User: How can a binder grip a surface that mixes greasy methionines and prolines with a strand edge whose backbone needs hydrogen bonds? The target is the biotinyl-binding domain of Streptococcus mutans biotin carboxyl carrier protein.

Target: AATASAANTMPAPMPGTILKVLVNVGDTVSENQPLMILEAMKMENEIVAGMAGTVSAIHVSSGQTVNAGDNLITIA

Starting minibinder: PLVVRVSASKLERVMEAVSRYREEKRKQGRPLRTQMLPDGDDVRLTFFVNENKEELSEEEQRELLEIIRAA

Here is the predicted structure of the unmutated complex.
Amino acid sequence: AATASAANTMPAPMPGTILKVLVNVGDTVSENQPLMILEAMKMENEIVAGMAGTVSAIHVSSGQTVNAGDNLITIA
Amino acid sequence: PLVVRVSASKLERVMEAVSRYREEKRKQGRPLRTQMLPDGDDVRLTFFVNENKEELSEEEQRELLEIIRAA
Repeated sequence: AATASAANTMPAPMPGTILKVLVNVGDTVSENQPLMILEAMKMENEIVAGMAGTVSAIHVSSGQTVNAGDNLITIA
Repeated sequence: PLVVRVSASKLERVMEAVSRYREEKRKQGRPLRTQMLPDGDDVRLTFFVNENKEELSEEEQRELLEIIRAA
């Protein structure tokens, strides 16, 4: 379809620490694909893609702490 | 698979309530894994057991849902 995928910048759902970023800018991802690991409440939580697309920007790095609402990754 | 949606504003409280249950399951050799998908004002949570993403048993699903609902 001609529907442009509006670039979606995914926010952090809660405070935590980014343990690992599983993708790179330019990668194609599938819906529900794990994108990164967020440690919160002493446990690892996978952050997944909401739709298929291409990673256009990654706003965080491994080891970085985030607060709820901080930008994590943009899928276009 | 156990999939639930929680308000983003309640997510920390929900995960705090879940964390005790996750620790108990880890001690039993069934470490709980969580996937999160922020979706507007909600977050979709999906729960699995172990790195191979084994499904929770029916009992585990009921226990976890009650914990989430009560939070």

Expert: The binder pairs its second strand with target Glu46 and Val48 and lays its first helix across target Met14, Met41 and Met43. All structures and binding effects here are computed, and would need confirming by experiment. Each trial mutates the incumbent, the best binder so far.

User: Where does a variant with Arg22 to Lys, Leu37 to Glu and Arg44 to Glu stand against the start?

Expert: Behind it in predicted binding. Lys22 still touches target Met43 but loses arginine's hydrogen bonds to target Asn45 and the Glu44 backbone. Glu37 gives up target Val48, and binder Glu44 loses target Asn32. Any of these losses could contribute.

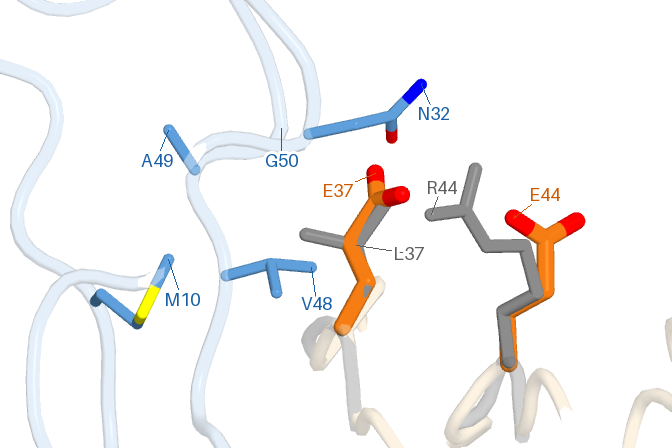
Leu37 to Glu and Arg44 to Glu, with old side chains gray, new ones orange, and target residues including Asn32, Val48 and Gly50 blue. In every panel, a dashed line is a polar contact in that particular model; some don't hold up in repeat predictions, and the text doesn't count them.

User: Does binding survive Met36 to Tyr, Pro38 to Leu and Arg44 to Tyr intact?

Expert: No, it is predicted to weaken greatly. Tyr36 keeps the strand pairing, but Leu38 loses target Met10, Tyr44 loses target Asn32, and binder Val43 leaves target Pro13.

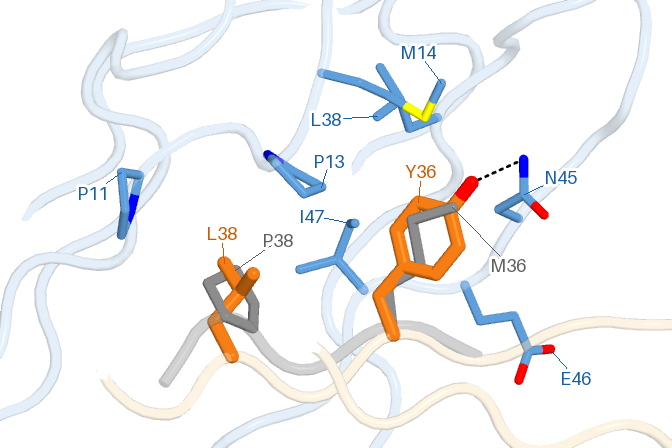
Met36 to Tyr and Pro38 to Leu near target Pro11, Pro13 and Asn45.

User: Does Met36 to Tyr alone make the binder stickier?

Expert: No, far less sticky in the prediction, despite a new hydrogen bond to target Asn45 and contact with target Leu38. Binder Leu37 loses target Val48 and binder Arg44 loses target Asn32, suggesting that the rigid ring displaces the sheet where flexible methionine fits.

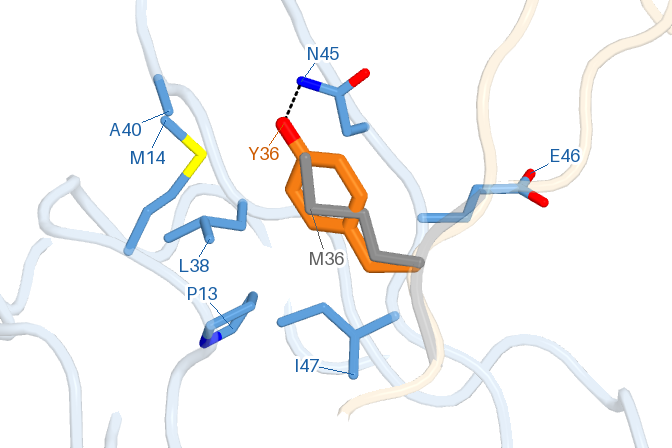
Met36 to Tyr among target Pro13, Met14, Leu38, Asn45 and Ile47.

User: Would Ser7 to Pro, Glu12 to Met, Arg20 to Asp and Arg26 to Lys tighten or loosen the grip?

Expert: Loosen it slightly, as modelled. Met12 touches target Met14, Pro15 and Met41, as glutamate does, and the others make no lasting contact, so the contacts don't explain it. Proline in a strand or aspartate in a helix may strain the fold.

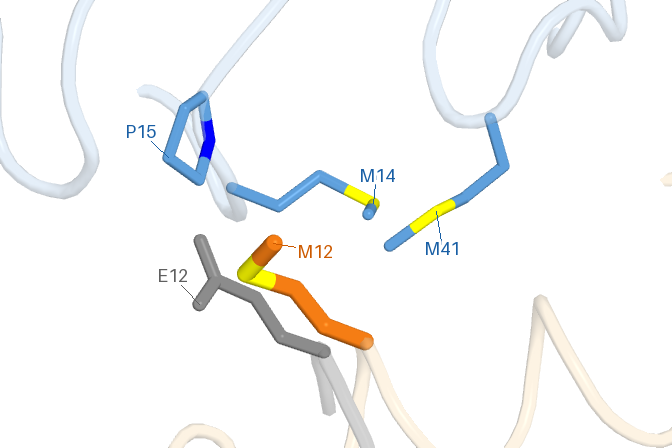
Glu12 to Met beside target Met14, Pro15 and Met41.

User: Would you keep Lys53 to Gly or drop it?

Expert: Keep it; predicted binding improves slightly, making this the incumbent. Neither residue contacts the target from this loop, but binder Glu16 now meets target Met41, so the effect may be indirect.

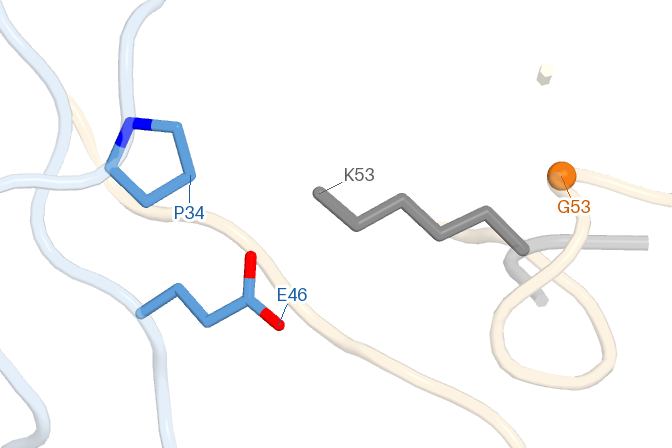
Lys53 to Gly, with target Pro34 and Glu46.

User: How would binding shift with Met36 to Thr?

Expert: It is expected to weaken sharply. Threonine keeps the backbone pairing and touches target Pro13 and Ile47, but no longer reaches target Asn45, and the helix contacts rearrange. It probably underfills the space.

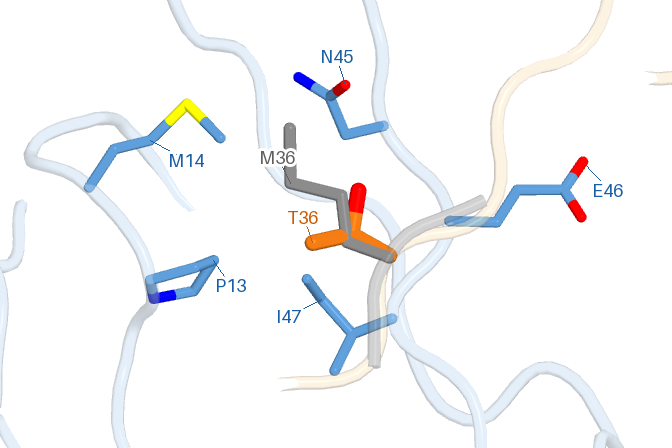
Met36 to Thr near target Pro13, Asn45 and Ile47.

User: Where do Ser19 to Ala, Met36 to Leu, Gly53 to Lys and Ser57 to Thr together leave the binder?

Expert: Predicted about level with the incumbent, which stays. Leucine preserves methionine's contacts with target Pro13, Asn45 and Ile47, so it seems a workable hydrophobic substitute. Ala19 still touches target Met43, and both loop positions remain off the interface.

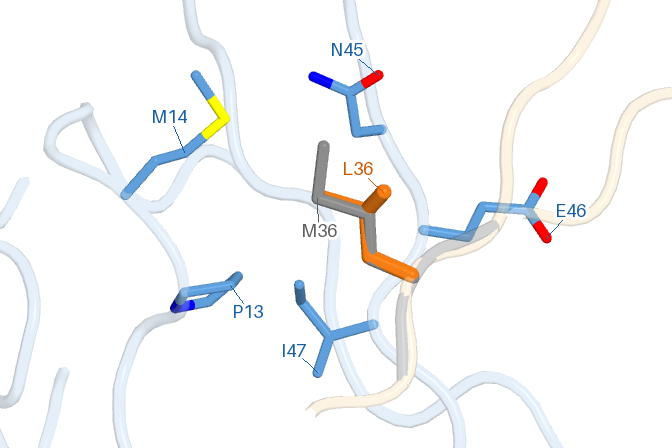
Met36 to Leu near target Pro13, Asn45 and Ile47.

User: Does binding survive Glu12 to Trp, Ser19 to Val and Met36 to Asn intact?

Expert: No, computed binding weakens. Trp12 and Val19 both gain target Met41, but Asn36 stops packing against target Asn45 and Ile47. A short polar amide plausibly suits this largely greasy spot poorly, though the trial doesn't isolate it.

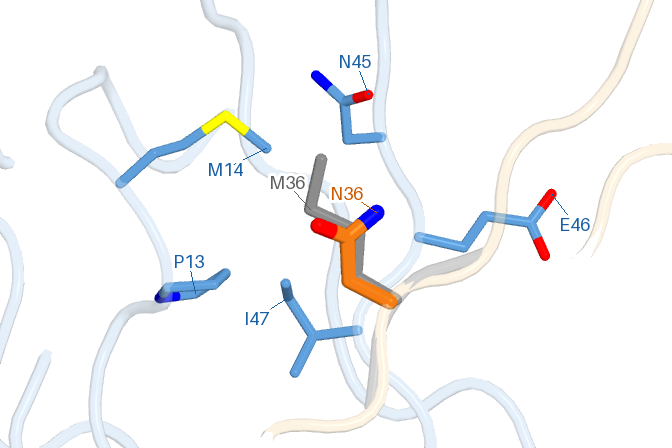
Met36 to Asn, with target Pro13, Asn45 and Ile47.

User: Does Met15 to Phe make the binder stickier?

Expert: No, less sticky, by prediction. The ring keeps target Met14 and adds Met43 and Asn45. However, binder Glu12 trades target Met14 and Pro15 for Met41, which binder Glu16 loses. The added bulk may shift the helix.

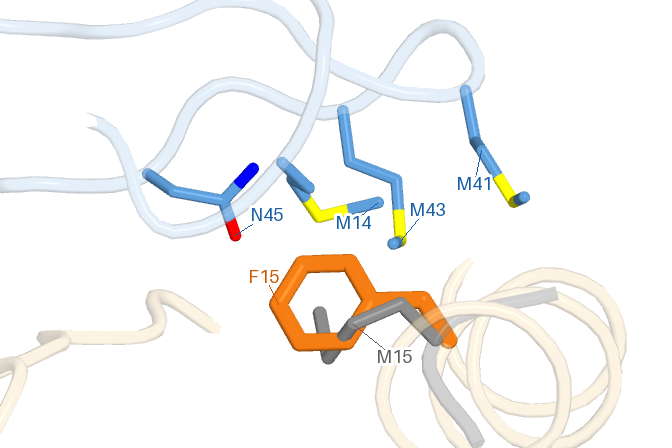
Met15 to Phe among target Met14, Met41, Met43 and Asn45.

User: Would Glu12 to Met, Thr34 to Ile and Leu64 to Val tighten or loosen the grip?

Expert: Tighten it, the prediction says, and this becomes the incumbent. Met12 adds target Met41, and binder Met36 regains target Met14. Ile34 keeps its backbone bond to target Glu46, while Val64 lies off the interface. Methionine may suit the greasy patch better than charged glutamate, and isoleucine favors strands, but neither can be credited alone.

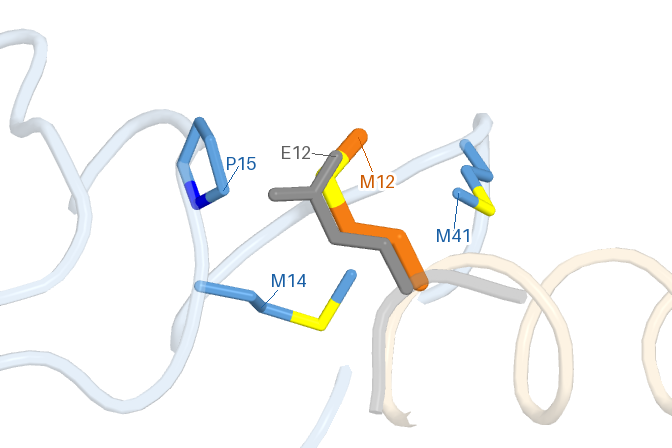
Glu12 to Met, with target Met14, Pro15 and Met41.

User: Would you keep Ser19 to Leu or drop it?

Expert: Drop it; modelled binding suffers slightly. Either side chain rests against target Met43, and binder Met15 gains target Met41, so the contacts leave the decline unexplained.

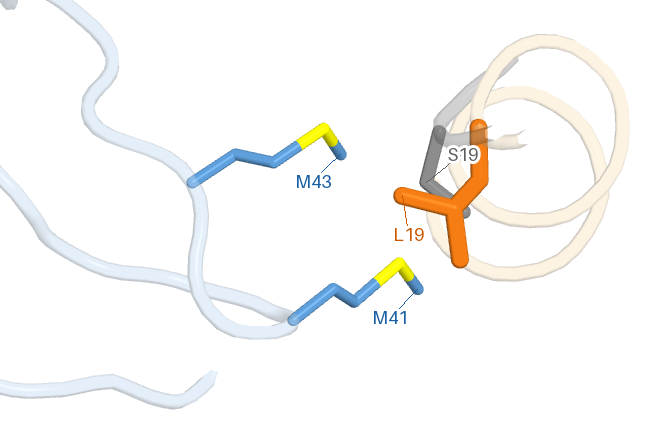
Ser19 to Leu beside target Met41 and Met43.

User: How would binding shift with Arg22 to Tyr?

Expert: It is not expected to shift much, so the incumbent stays. Tyrosine still lies against target Met43 and bonds to the target's Glu44 backbone. The lost bond to target Asn45 may be dispensable, or offset by binder Arg33 meeting target Glu46.

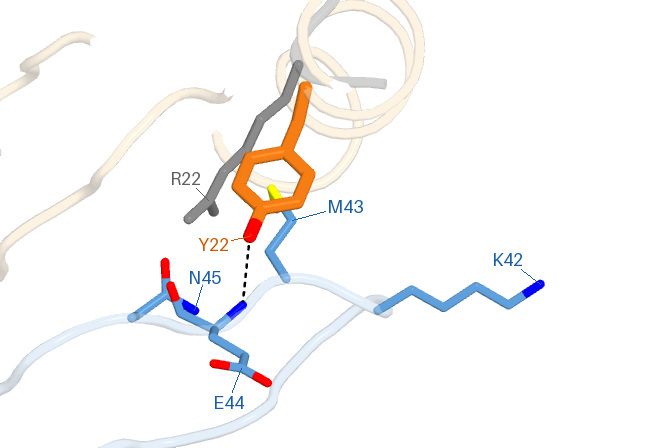
Arg22 to Tyr beside target Met43, Glu44 and Asn45.

User: Where does a variant with Ser19 to Asn, Met36 to Asn and Pro38 to Phe stand?

Expert: Far behind the incumbent in predicted binding. Asn19 keeps target Met43, but Asn36 loses target Met14, Asn45 and Ile47, and Phe38 loses target Met10 and Pro13. The strand pairing persists, suggesting that it cannot replace side-chain packing.

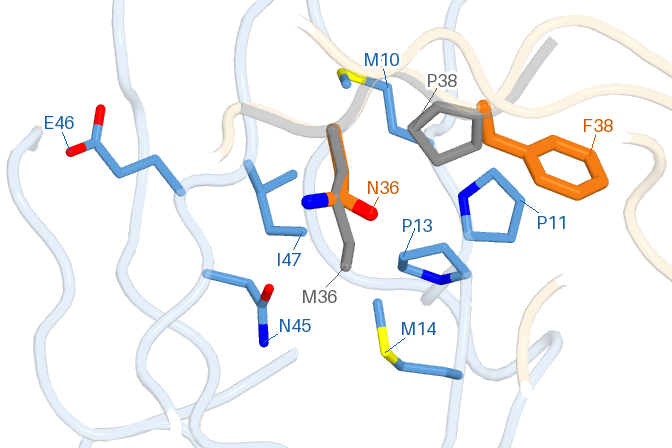
Met36 to Asn and Pro38 to Phe near target Met10, Pro11, Pro13 and Ile47.

User: Does binding survive Lys10 to Arg, Tyr21 to Phe, Glu24 to Leu and Met36 to Leu intact?

Expert: Yes, with a slight predicted improvement, so all four carry forward. Leu36 holds target Pro13, Asn45 and Ile47 while releasing Met14, and binder Met15 gains target Met41. The three helix mutations sit off the interface, and the source of the gain is unclear.

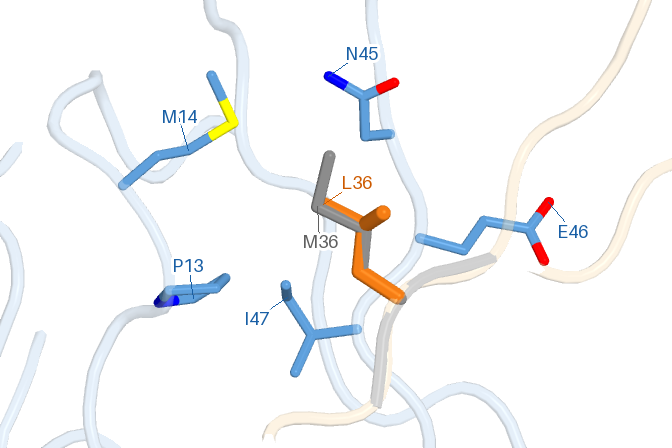
Met36 to Leu among target Pro13, Met14, Asn45 and Ile47.

User: Does Val18 to Leu make the binder stickier?

Expert: Yes, slightly stickier as computed, and it joins the incumbent. Neither residue has a lasting target contact to explain this. Leucine's greater preference for helices might steady the binder.

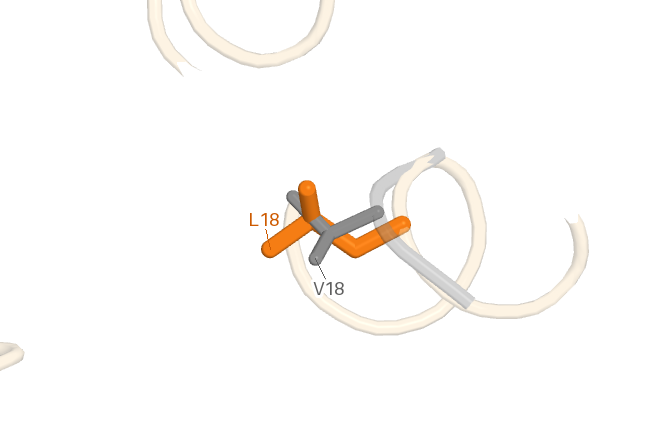
Val18 to Leu, with no target residue near enough to draw.

User: Would Arg22 to Asn, Arg33 to His and Ser57 to Arg tighten or loosen the grip?

Expert: Loosen it slightly, by prediction. The shorter Asn22 loses the hydrogen bonds to target Glu44 and Asn45, and His33 replaces a salt bridge to target Glu46 with a hydrogen bond and packing. Arg57 stays off the interface, while binder Glu51 approaches the like-charged target Glu44. Poorer polar pairing may be responsible.

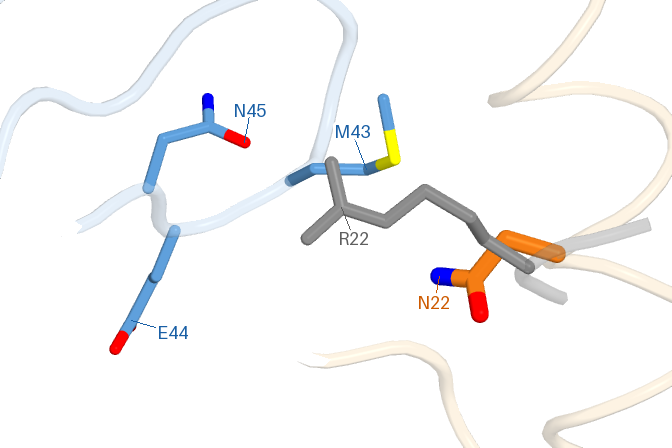
Arg22 to Asn beside target Met43, Glu44 and Asn45.

User: Which design comes out best?

Expert: The incumbent carrying Lys10 to Arg, Glu12 to Met, Val18 to Leu, Tyr21 to Phe, Glu24 to Leu, Thr34 to Ile, Met36 to Leu, Lys53 to Gly and Leu64 to Val. It is predicted to bind far better than the start, with a confidently modelled interface.

Its sequence: PLVVRVSASRLMRVMEALSRFRELKRKQGRPLRIQLLPDGDDVRLTFFVNENGEELSEEEQREVLEIIRAA

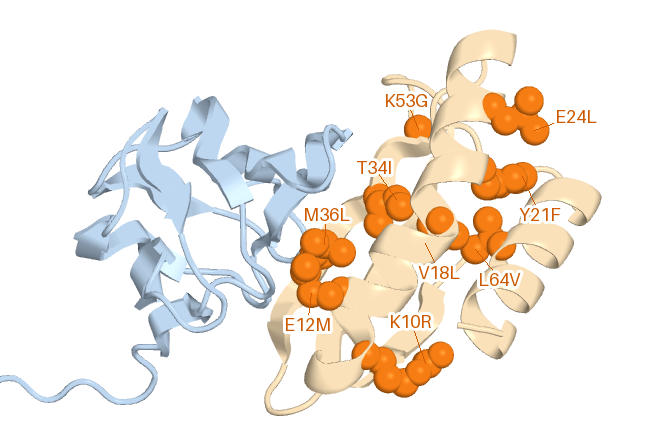
The whole final complex, with the target pale blue, the binder pale orange and side chains that differ from the start as orange spheres.

User: What does this target want from a binder?

Expert: The predictions favor a strand paired through binder positions 34 and 36 with target Glu46 and Val48. Position 36 does best with methionine or leucine against target Pro13, Asn45 and Ile47. Tyrosine or threonine alone costs heavily there, and variants containing Asn36 or replacing the neighboring Pro38 also fall behind, though always alongside other mutations.

On the binder's helix, they favor Leu11, Met12 and Met15 over the target's methionine-rich patch, although Met12 is never tested alone. Extra bulk from Phe15 or, mildly, Leu19 is disfavored. Position 22 appears to need enough reach to bond with the target's Glu44 backbone, as arginine and tyrosine have. The best design also keeps binder Arg33 and Gln35 on target Glu46, and binder Arg44 on target Asn32. Overall, the predictions favor side chains that fit without disturbing their neighbors over ones that simply touch more of the target.